# Side-chain replacements in a minibinder against a Streptomyces ead/Ea22-like protein

The target was an ead/Ea22-like family protein from Streptomyces.

Target sequence: MTDTTGAAELREAAALLREAASHATPGPWRTHDTWLDSGGHTATVLTDRPDIKDTDLVAWLPTMSNAPWDETRNAWRNAGWMALMDPSVGLALADWLERAAVNAAVLTWPNDVVEGALAVARQVLSTTTGQQCPECGDTGACNGGPCPLGTG

Starting binder sequence: NEMLVMKAGHYAMELAGVALDLMAGSKIEKEFAKKVKKQKKKLKTSKNKKAVIKSSIKLQKKYLKLSDLKPRSISTLNNNLDGIEAMIN

In silico complex, binder last:
């Protein structure tokens, strides 16, 4: 019996999300508006913890600019997206894709929910982290953790 | 490139501000803040901005080692400092 239901794609995307989340700084994440002495702002993404001493810095997105290439508003909005789509959200998406894979395998008629989940799964699978195995690469992915399997 | 040096100086001082914010309430915060303030002044007036930026990067790495920041925060800040230094090499 050939599996043409998309269940394999859904499970593969869920596995990718779980693998990526396992190596990221655990969520939840949040944006943090860091005020500078000059009166400017810079955007950071921190873990969302009750005490700032217990938080991790996930990312810094420079938001001050006095130049024509000013992307200050993009950096703040990019930080917001990063915080929104943190690893805890990724794990919930993986759970949803896995449930959709079960449904895809057993349903005998078209299903809009499964079709929607497949669209998400395909975007996830098309998103390549910039890793460069196979010599173990000298980017951060190989030096600090397992490389994605397969052709790389 | 003089534009890259000016941008690197801006980023180095901004990143020091991020580090200070994370160190809020710590033992070394006030000492680090004083040294950052001196570096900001040197950067404005120095004719050798590359040297001031490089010394600022070393200063920040020193205080990151002395801090009680979490290892991931230290790693992230160090990686960004390395990136800033690359802009001026």
């Amino acid at each position: 019996m050939t599996d043409t239901t998309g269940a394999a794609e859904l499970r593969e995307a869920a596995a990718l999300l779980r693998e990526a989340a396992s190596h990221a700084t655990p969520g939840p994440w949040r944006t943090h508006d860091t005020w500078l002495d000059s009166g400017g702002h810079t955007a950071t993404v921190l873990t969302d913890r009750p005490d700032i001493k217990d938080t991790d810095l996930v990312a810094w997105l420079p938001t001050m600019s006095n130049a024509p290439w000013d992307e200050t508003r993009n950096a703040w909005r990019n930080a917001g997206w990063m915080a929104l789509m943190d690893p805890s959200v990724g794990l919930a998406l993986a759970d949803w894709l896995e449930r959709a894979a079960v449904n895809a395998a057993v349903l005998t008629w078209p299903n809009d929910v499964v079709e929607g989940a497949l669209a998400v799964a395909r975007q996830v699978l098309s998103t390549t982290t910039g890793q460069q195995c196979p010599e173990c690469g000298d980017t951060g992915a190989c030096n600090g953790g397992p490389c994605p399997l397969g052709t790389g | 490139n003089e534009m890259l040096v000016m941008k690197a100086g801006h980023y180095a001082m901004e990143l020091a501000g991020v580090a200070l914010d994370l160190m809020a309430g710590s033992k070394i915060e006030k000492e680090f803040a004083k040294k950052v303030k001196k570096q900001k002044k040197k950067l404005k007036t120095s004719k050798n901005k590359k040297a001031v930026i490089k010394s600022s990067i070393k200063l920040q790495k020193k205080y990151l080692k002395l801090s009680d920041l979490k290892p991931r925060s230290i790693s992230t800040l160090n990686n960004n400092l390395d990136g800033i230094e690359a802009m001026i090499n």

All structures and outcomes described here were predicted by computation, and none was measured.

## Candidate 1: K7G, G17L, D21Q and K70E

In binder helix 1, K7 had no steady target contact, G17 grazed target T34 and L36, and D21 hydrogen-bonded to target H32 while resting on T34. Binder loop residue K70 lay against target D54 and D56.

Together, the replacements weakened the predicted interaction. No reliable pose emerged, although a glutamate facing two aspartates would plausibly be repelled.

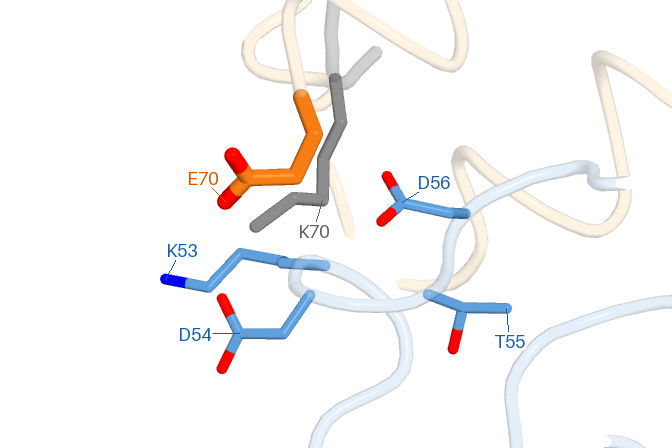
Binder K70E near target K53, D54, T55 and D56, with the old side chain gray, the new one orange and target residues blue. In every panel, a dashed line is a polar contact in that particular model; the text counts only contacts that most of the models share.

## Candidate 2: E14S, R72K, S73V and T76D

Binder E14, in helix 1, touched target L36, T42, W60 and P62 and hydrogen-bonded to the M64 backbone. In binder helix 4, R72 met target T25 and D56, while S73 and T76 hydrogen-bonded to the target's L57 backbone.

Bearing these replacements, the binder was predicted to bind less strongly. Its placement was uncertain, but serine lacks glutamate's reach and valine has no hydroxyl, so lost hydrogen bonds may have contributed.

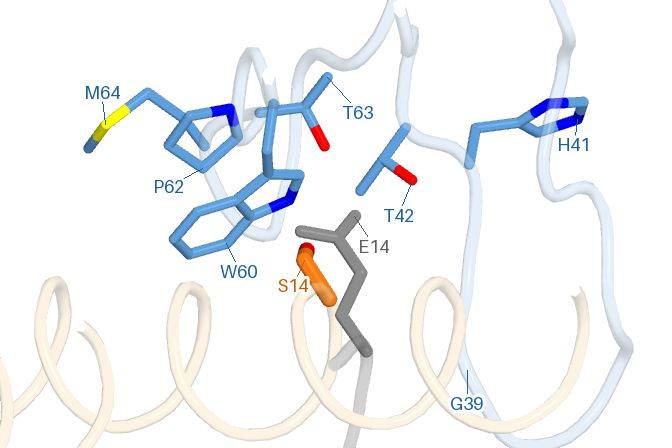
Binder E14S near target T42, W60, P62 and M64.

## Candidate 3: E14K and R72E

Binder E14 reached past target W60 to the M64 backbone, and binder R72 lay on target T25 and D56. With both charges reversed, the binder was predicted to bind about like the running best, which remained the starting design.

Binder K14 touched target L36 and hydrogen-bonded to T63 and the backbones of H41, T63 and S65. Binder E72 sat near the like-charged target D56. The new bonds may have offset that repulsion.

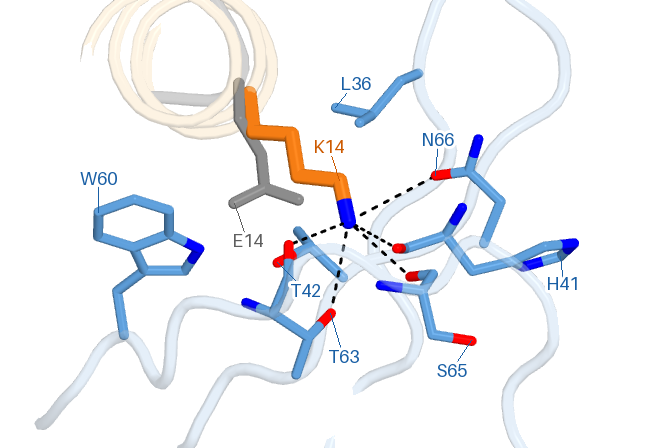
Binder E14K near target L36, H41, T63 and S65.

## Candidate 4: D21S and S73M

Binder D21 hydrogen-bonded to target H32, and binder S73 to the backbone of target L57. The predicted interface with both replaced was worse than that of the running best.

The complex could not be modelled confidently. Serine may have been too short to reach the histidine, and methionine cannot donate a side-chain hydrogen bond.

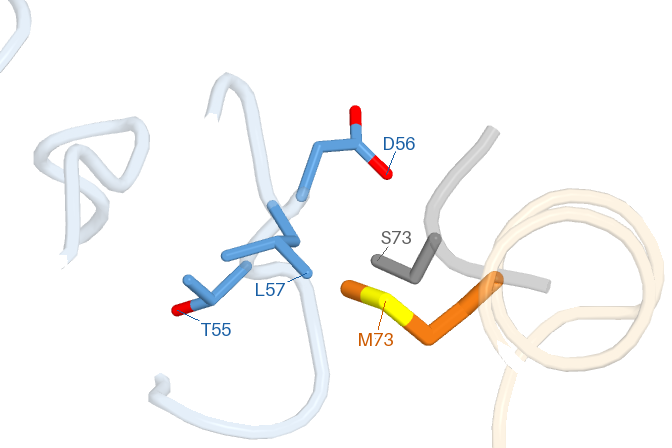
Binder S73M beside target T55, D56 and L57.

## Candidate 5: H10Y and K70R

Binder H10, in helix 1, rested on target M64, and binder K70 on target D54 and D56. Predicted affinity went up, and this candidate became the running best.

Binder R70 formed a salt bridge with target D56 and touched D54 and T55. Binder Y10 only brushed target S65, and binder E14 lost contact with target P62. Arginine's broad, charged tip suits carboxylates, making the salt bridge a likely contributor, though neither replacement was tested alone.

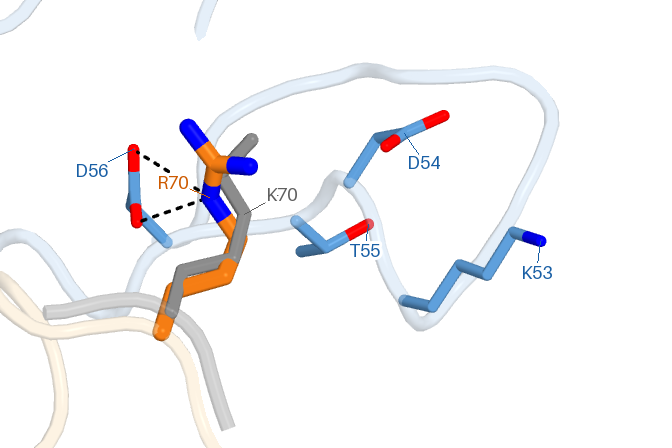
Binder K70R beside target D54, T55 and D56.

## Candidate 6: D21G

This replacement removed the binder side chain that met target H32 and T34. Its predicted effect was a weaker interaction.

Binder G21 made no bond to target H32 and scarcely reached T34, while binder T76 lost its bond to target L57. The missing hydrogen bonds probably mattered, and glycine's flexibility may also have loosened helix 1.

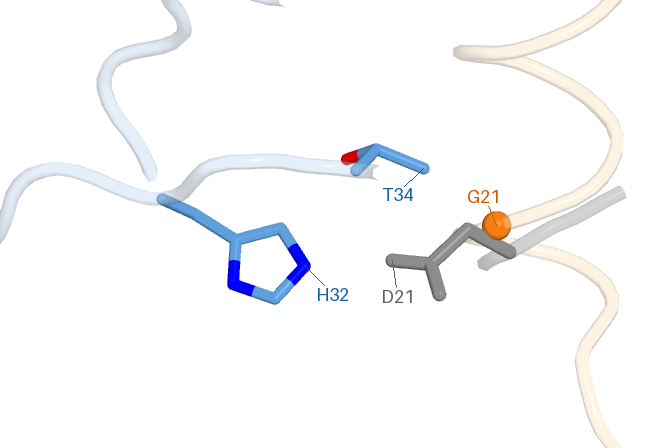
Binder D21G opposite target H32 and T34.

## Candidate 7: R70Y

Binder R70 lay along target D54, T55 and D56, pairing its charge with D56. Bearing tyrosine there, the binder was expected to bind far less strongly.

No dependable pose was obtained. Unlike lysine or arginine, tyrosine offers the aspartates no positive charge, which probably explained the loss.

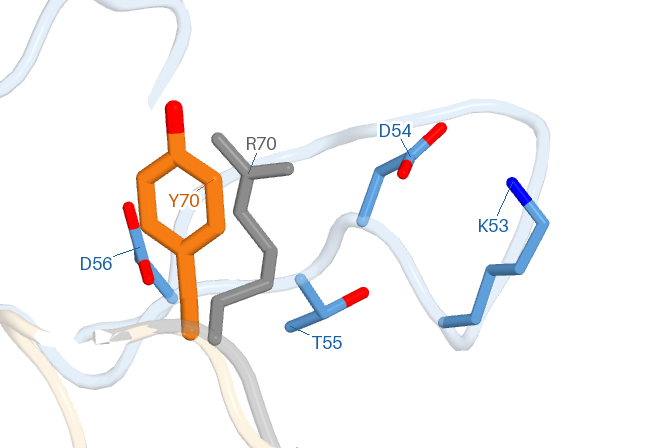
Binder R70Y near target D54, T55 and D56.

## Candidate 8: M6V, V18R, R70N and R72S

In binder helix 1, M6 had no steady contact and V18 sat against target T44, L57 and W60. Binder R70 and R72 both met target D56, with R72 also hydrogen-bonding to target T25.

Carrying these replacements, the binder was predicted to bind far worse than the running best. Its position was unresolved. Plausible causes included a bulky charge on a largely nonpolar patch and the removal of two positive charges near target D56.

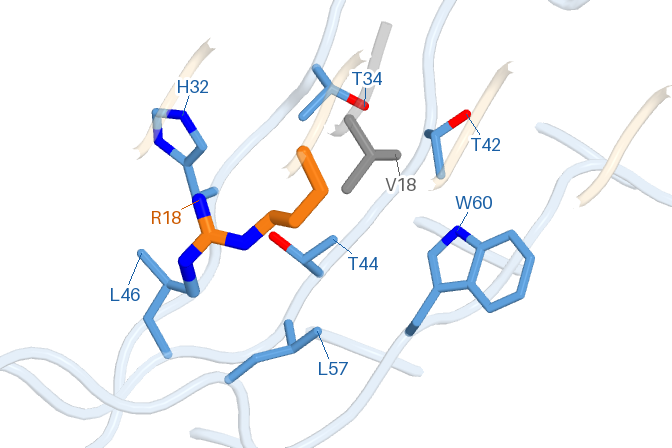
Binder V18R near target T44, L46, L57 and W60.

## Candidate 9: Y10L, L22F, K40L and R72L

Binder Y10 grazed target S65, and binder K40, in helix 2, grazed target D37. Binder L22, in helix 1, leaned on target L57, and binder R72 engaged target T25 and D56.

The computed interface was far poorer than that of the running best. Without a trustworthy pose the cause stayed open, although leucine cannot reproduce arginine's polar contacts and phenylalanine may have crowded target L57.

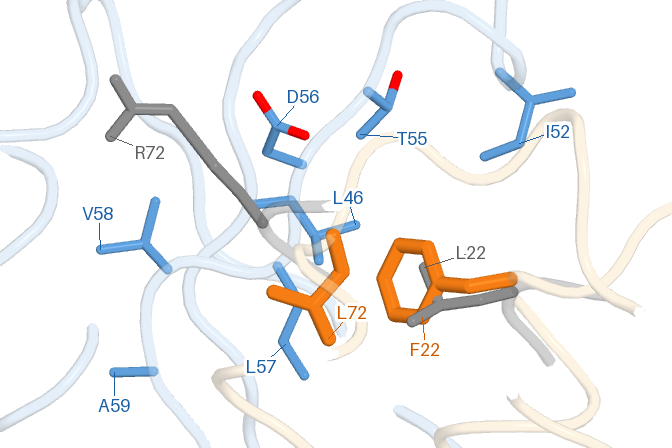
Binder R72L and L22F, laid onto the earlier design's pose, near target I52, D56 and L57.

## Candidate 10: R72Q and L77H

In binder helix 4, R72 engaged target T25 and D56, and L77 rested on target L57. Predicted affinity went down.

Binder Q72 kept the hydrogen bond to target T25, but binder H77 hardly reached target L57, and binder R70 lost target T55. Either the missing positive charge or the reduced nonpolar packing could have been responsible.

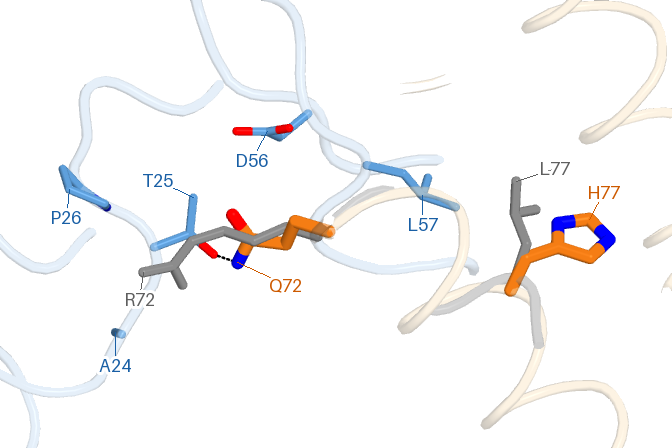
Binder R72Q and L77H near target T25, D56 and L57.

## Candidate 11: N48D

N48 lay in a binder loop and had no steady contact with the target. Replacing it with aspartate strengthened the predicted interaction, and N48D joined H10Y and K70R in the running best.

Binder D48 made no steady contact either, so the contacts did not explain the gain.

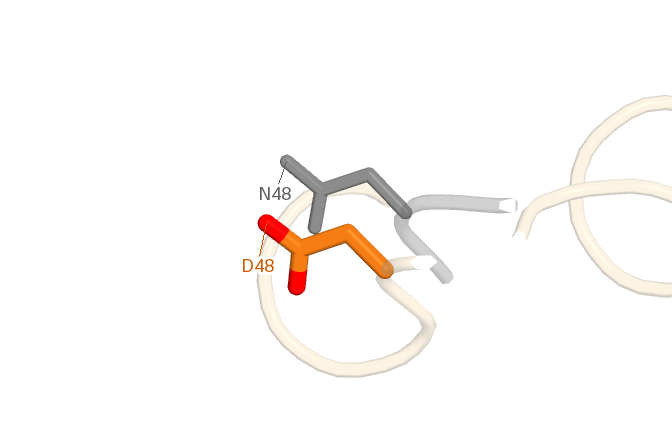
Binder N48D, with no target residue close enough to be drawn.

## Candidate 12: A24K

Binder A24, in the loop after helix 1, had no consistent target partner. Bearing lysine there, the binder was predicted to bind much less strongly.

The lysine found no partner, but contacts shifted along helix 1. Binder K7 lost target W69, binder Y10 traded target A67 and P68 for M64, and binder E14 gained a bond to target T63. An indirect effect on how the helix sat was possible, but the size of the loss remained unexplained.

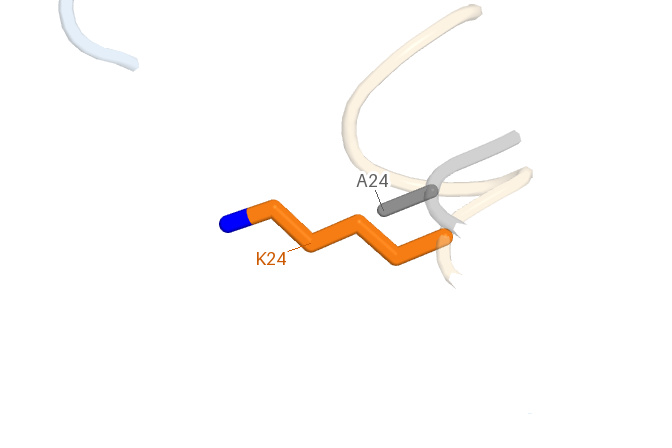
Binder A24K, with no target residue near enough to show.

## Candidate 13: N1D, E29A, L66K and T76V

Binder N1 at the chain's start, E29 in helix 2 and L66 in helix 3 lacked steady target contacts. Binder T76 touched target L57 and hydrogen-bonded to its backbone. Carrying the four replacements, the binder was predicted to bind better than the running best, and all were kept.

Binder V76 gave up the hydrogen bond but stayed against target L57. Binder Y10 and L22 gained target M64 and I52, respectively, while binder V18 and R70 lost target L57 and T55. Valine, nonpolar and shaped like threonine, may have suited the neighbouring leucine, but its contribution was not isolated.

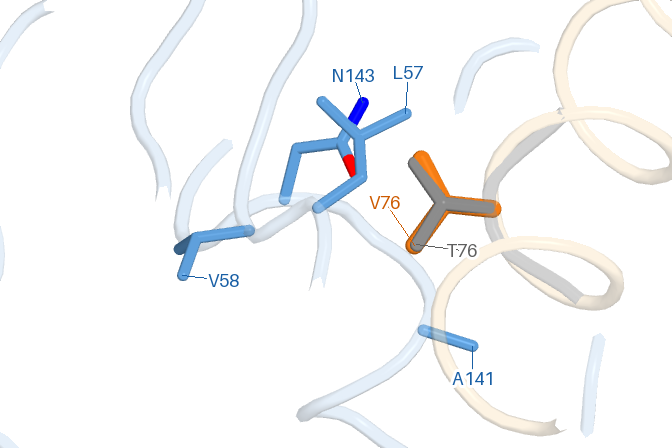
Binder T76V near target L57 and V58, with the old binder laid onto the new pose.

## Candidate 14: D82F

D82, in binder helix 4, made no lasting target contact. With phenylalanine there, the modelled interface was far worse than that of the running best.

Binder F82 also lacked a steady partner, and small shifts elsewhere, including binder L22 leaving target I52, did not clearly explain the result. Exchanging a charge for a possibly exposed aromatic ring may have disfavored the binder's own fold.

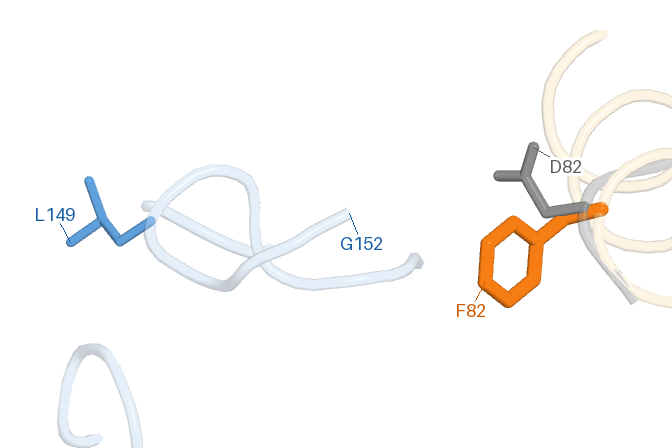
Binder D82F with target L149 and G152.

## Candidate 15: G17A, L22R, L77A and N79I

Binder G17 skimmed target T34 and L36, binder L22 touched target I52 and L57, and binder L77 also met L57. N79, in binder helix 4, had no steady contact. Predicted affinity fell.

Binder R22 hydrogen-bonded to target T55 and kept L57 but lost I52. Binder A77 lost contact, A17 still only skimmed the surface, and I79 reached target P146. The new contacts apparently did not repay the thinner nonpolar packing around target I52 and L57.

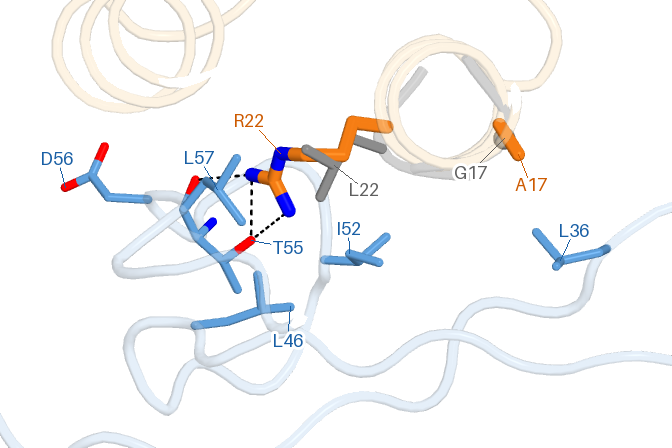
Binder L22R and G17A near target L36, I52, T55 and L57.

## Candidate 16: E14D and R70H

In the running best, binder E14 touched target L36 and hydrogen-bonded to target T42, W60 and the backbones of T63 and M64. Binder R70 held the salt bridge to target D56. The two replacements greatly weakened the predicted interaction.

Binder D14 retained only the contact with target L36, probably because aspartate is one carbon shorter. Binder H70 touched target D56 without a salt bridge. Binder R72 formed one instead, which seemed insufficient to compensate.

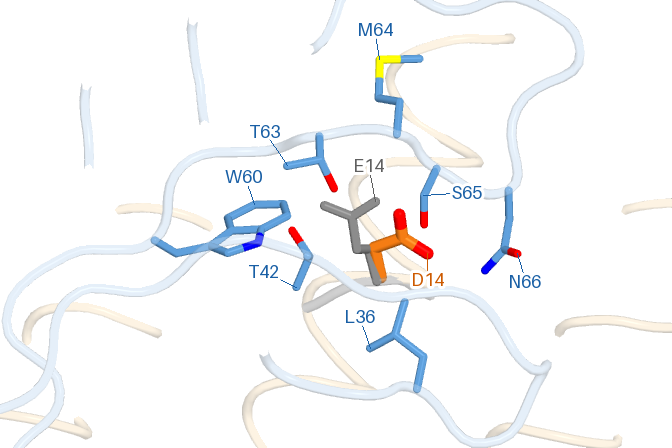
Binder E14D near target L36, T42, W60, T63 and M64.

## Candidate 17: Y10H, Y11R, L15K and S73A

Binder Y10 by now lay along target M64 and N66 through W69. Also in binder helix 1, Y11 covered target W60, P62 and M64, and L15 touched target W60. Binder S73 bonded to the target's L57 backbone.

Bearing these replacements, the binder was expected to bind far less strongly. It could not be placed with confidence. Two new charges beside the tryptophan, a smaller ring at position 10 and the missing serine hydroxyl could each have contributed.

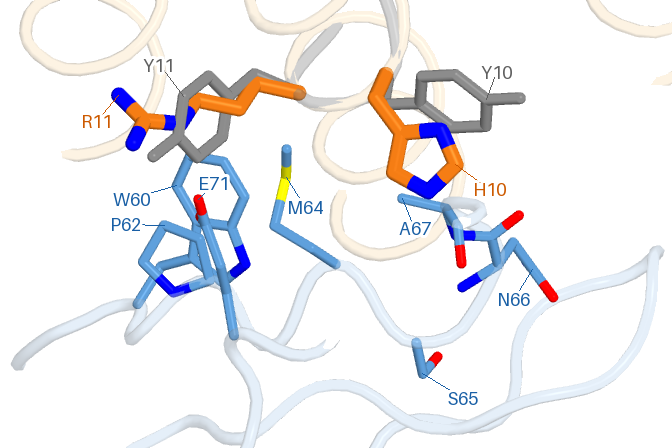
Binder Y10H and Y11R, laid onto the earlier design's pose, near target W60, P62, M64 and N66.

## Candidate 18: E14D and R72K

Binder E14 held its hydrogen bonds to target T42, W60, T63 and M64, and binder R72 bonded to target T25 and touched D56. Carrying both replacements, the binder was predicted to bind worse than the running best.

Binder D14 again touched only target L36, and binder K72 kept its packing but lost the hydrogen bond. Because both charges were preserved, side-chain length and hydrogen-bond geometry were the likely causes.

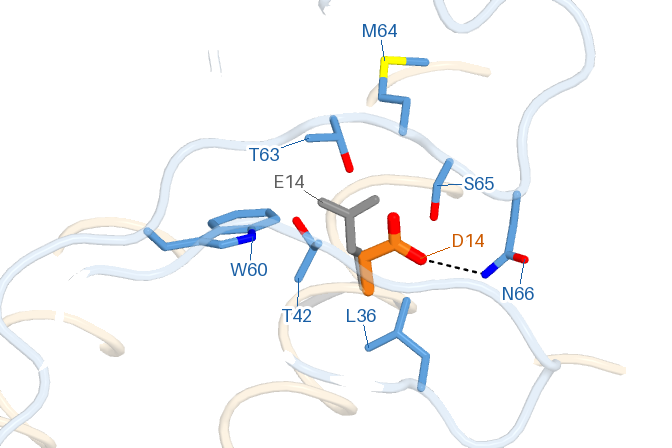
Binder E14D with target L36, T42, W60, T63 and M64.

## The final design

Candidate 13 was the best overall, and its predicted binding was far better than that of the starting design. It carried N1D, H10Y, E29A, N48D, L66K, K70R and T76V, and its interface was modelled with confidence.

Final binder sequence: DEMLVMKAGYYAMELAGVALDLMAGSKIAKEFAKKVKKQKKKLKTSKDKKAVIKSSIKLQKKYLKKSDLRPRSISVLNNNLDGIEAMIN

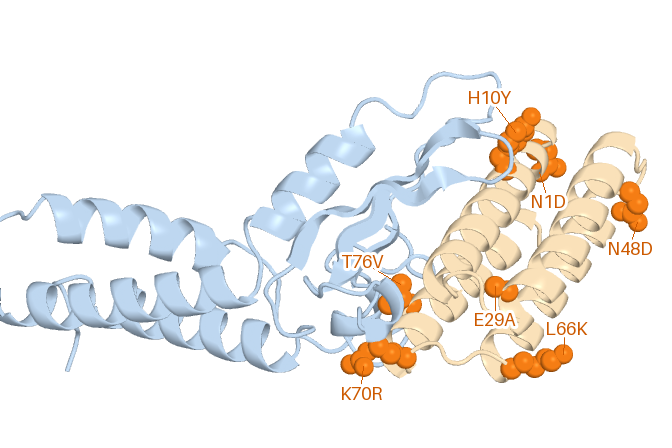
The whole final complex, with the target pale blue, the binder pale orange and side chains that differ from the start as orange spheres.

## What the predictions favored

Binder helices 1 and 4 and loop position 70 carried the interface. The predictions favored nonpolar or aromatic side chains at binder positions 11, 15, 18, 22, 76 and 77, covering target I52, L57 and W60, with binder N80 also against W60. Binder Y10 lay along the target loop from M64 to W69, joined by binder M6 and K7. The evidence for these packing preferences came from grouped replacements.

Among polar contacts, the predictions favored arginine at binder positions 70 and 72 near target D56, aspartate at 21 for target H32, and serine at 73 for the target's L57 backbone. Single replacements supported this only at 21 and 70. Binder position 14 appeared to need a long hydrogen-bonding side chain: glutamate served, and lysine was tolerated alongside R72E.

Changes to avoid included short side chains at binder position 14, glycine at 21, loss of positive charge at 70, and charged residues at 11, 15, 18 or 22. Positions without steady target contact also mattered, since the predictions favored binder N48D and strongly disfavored A24K and D82F.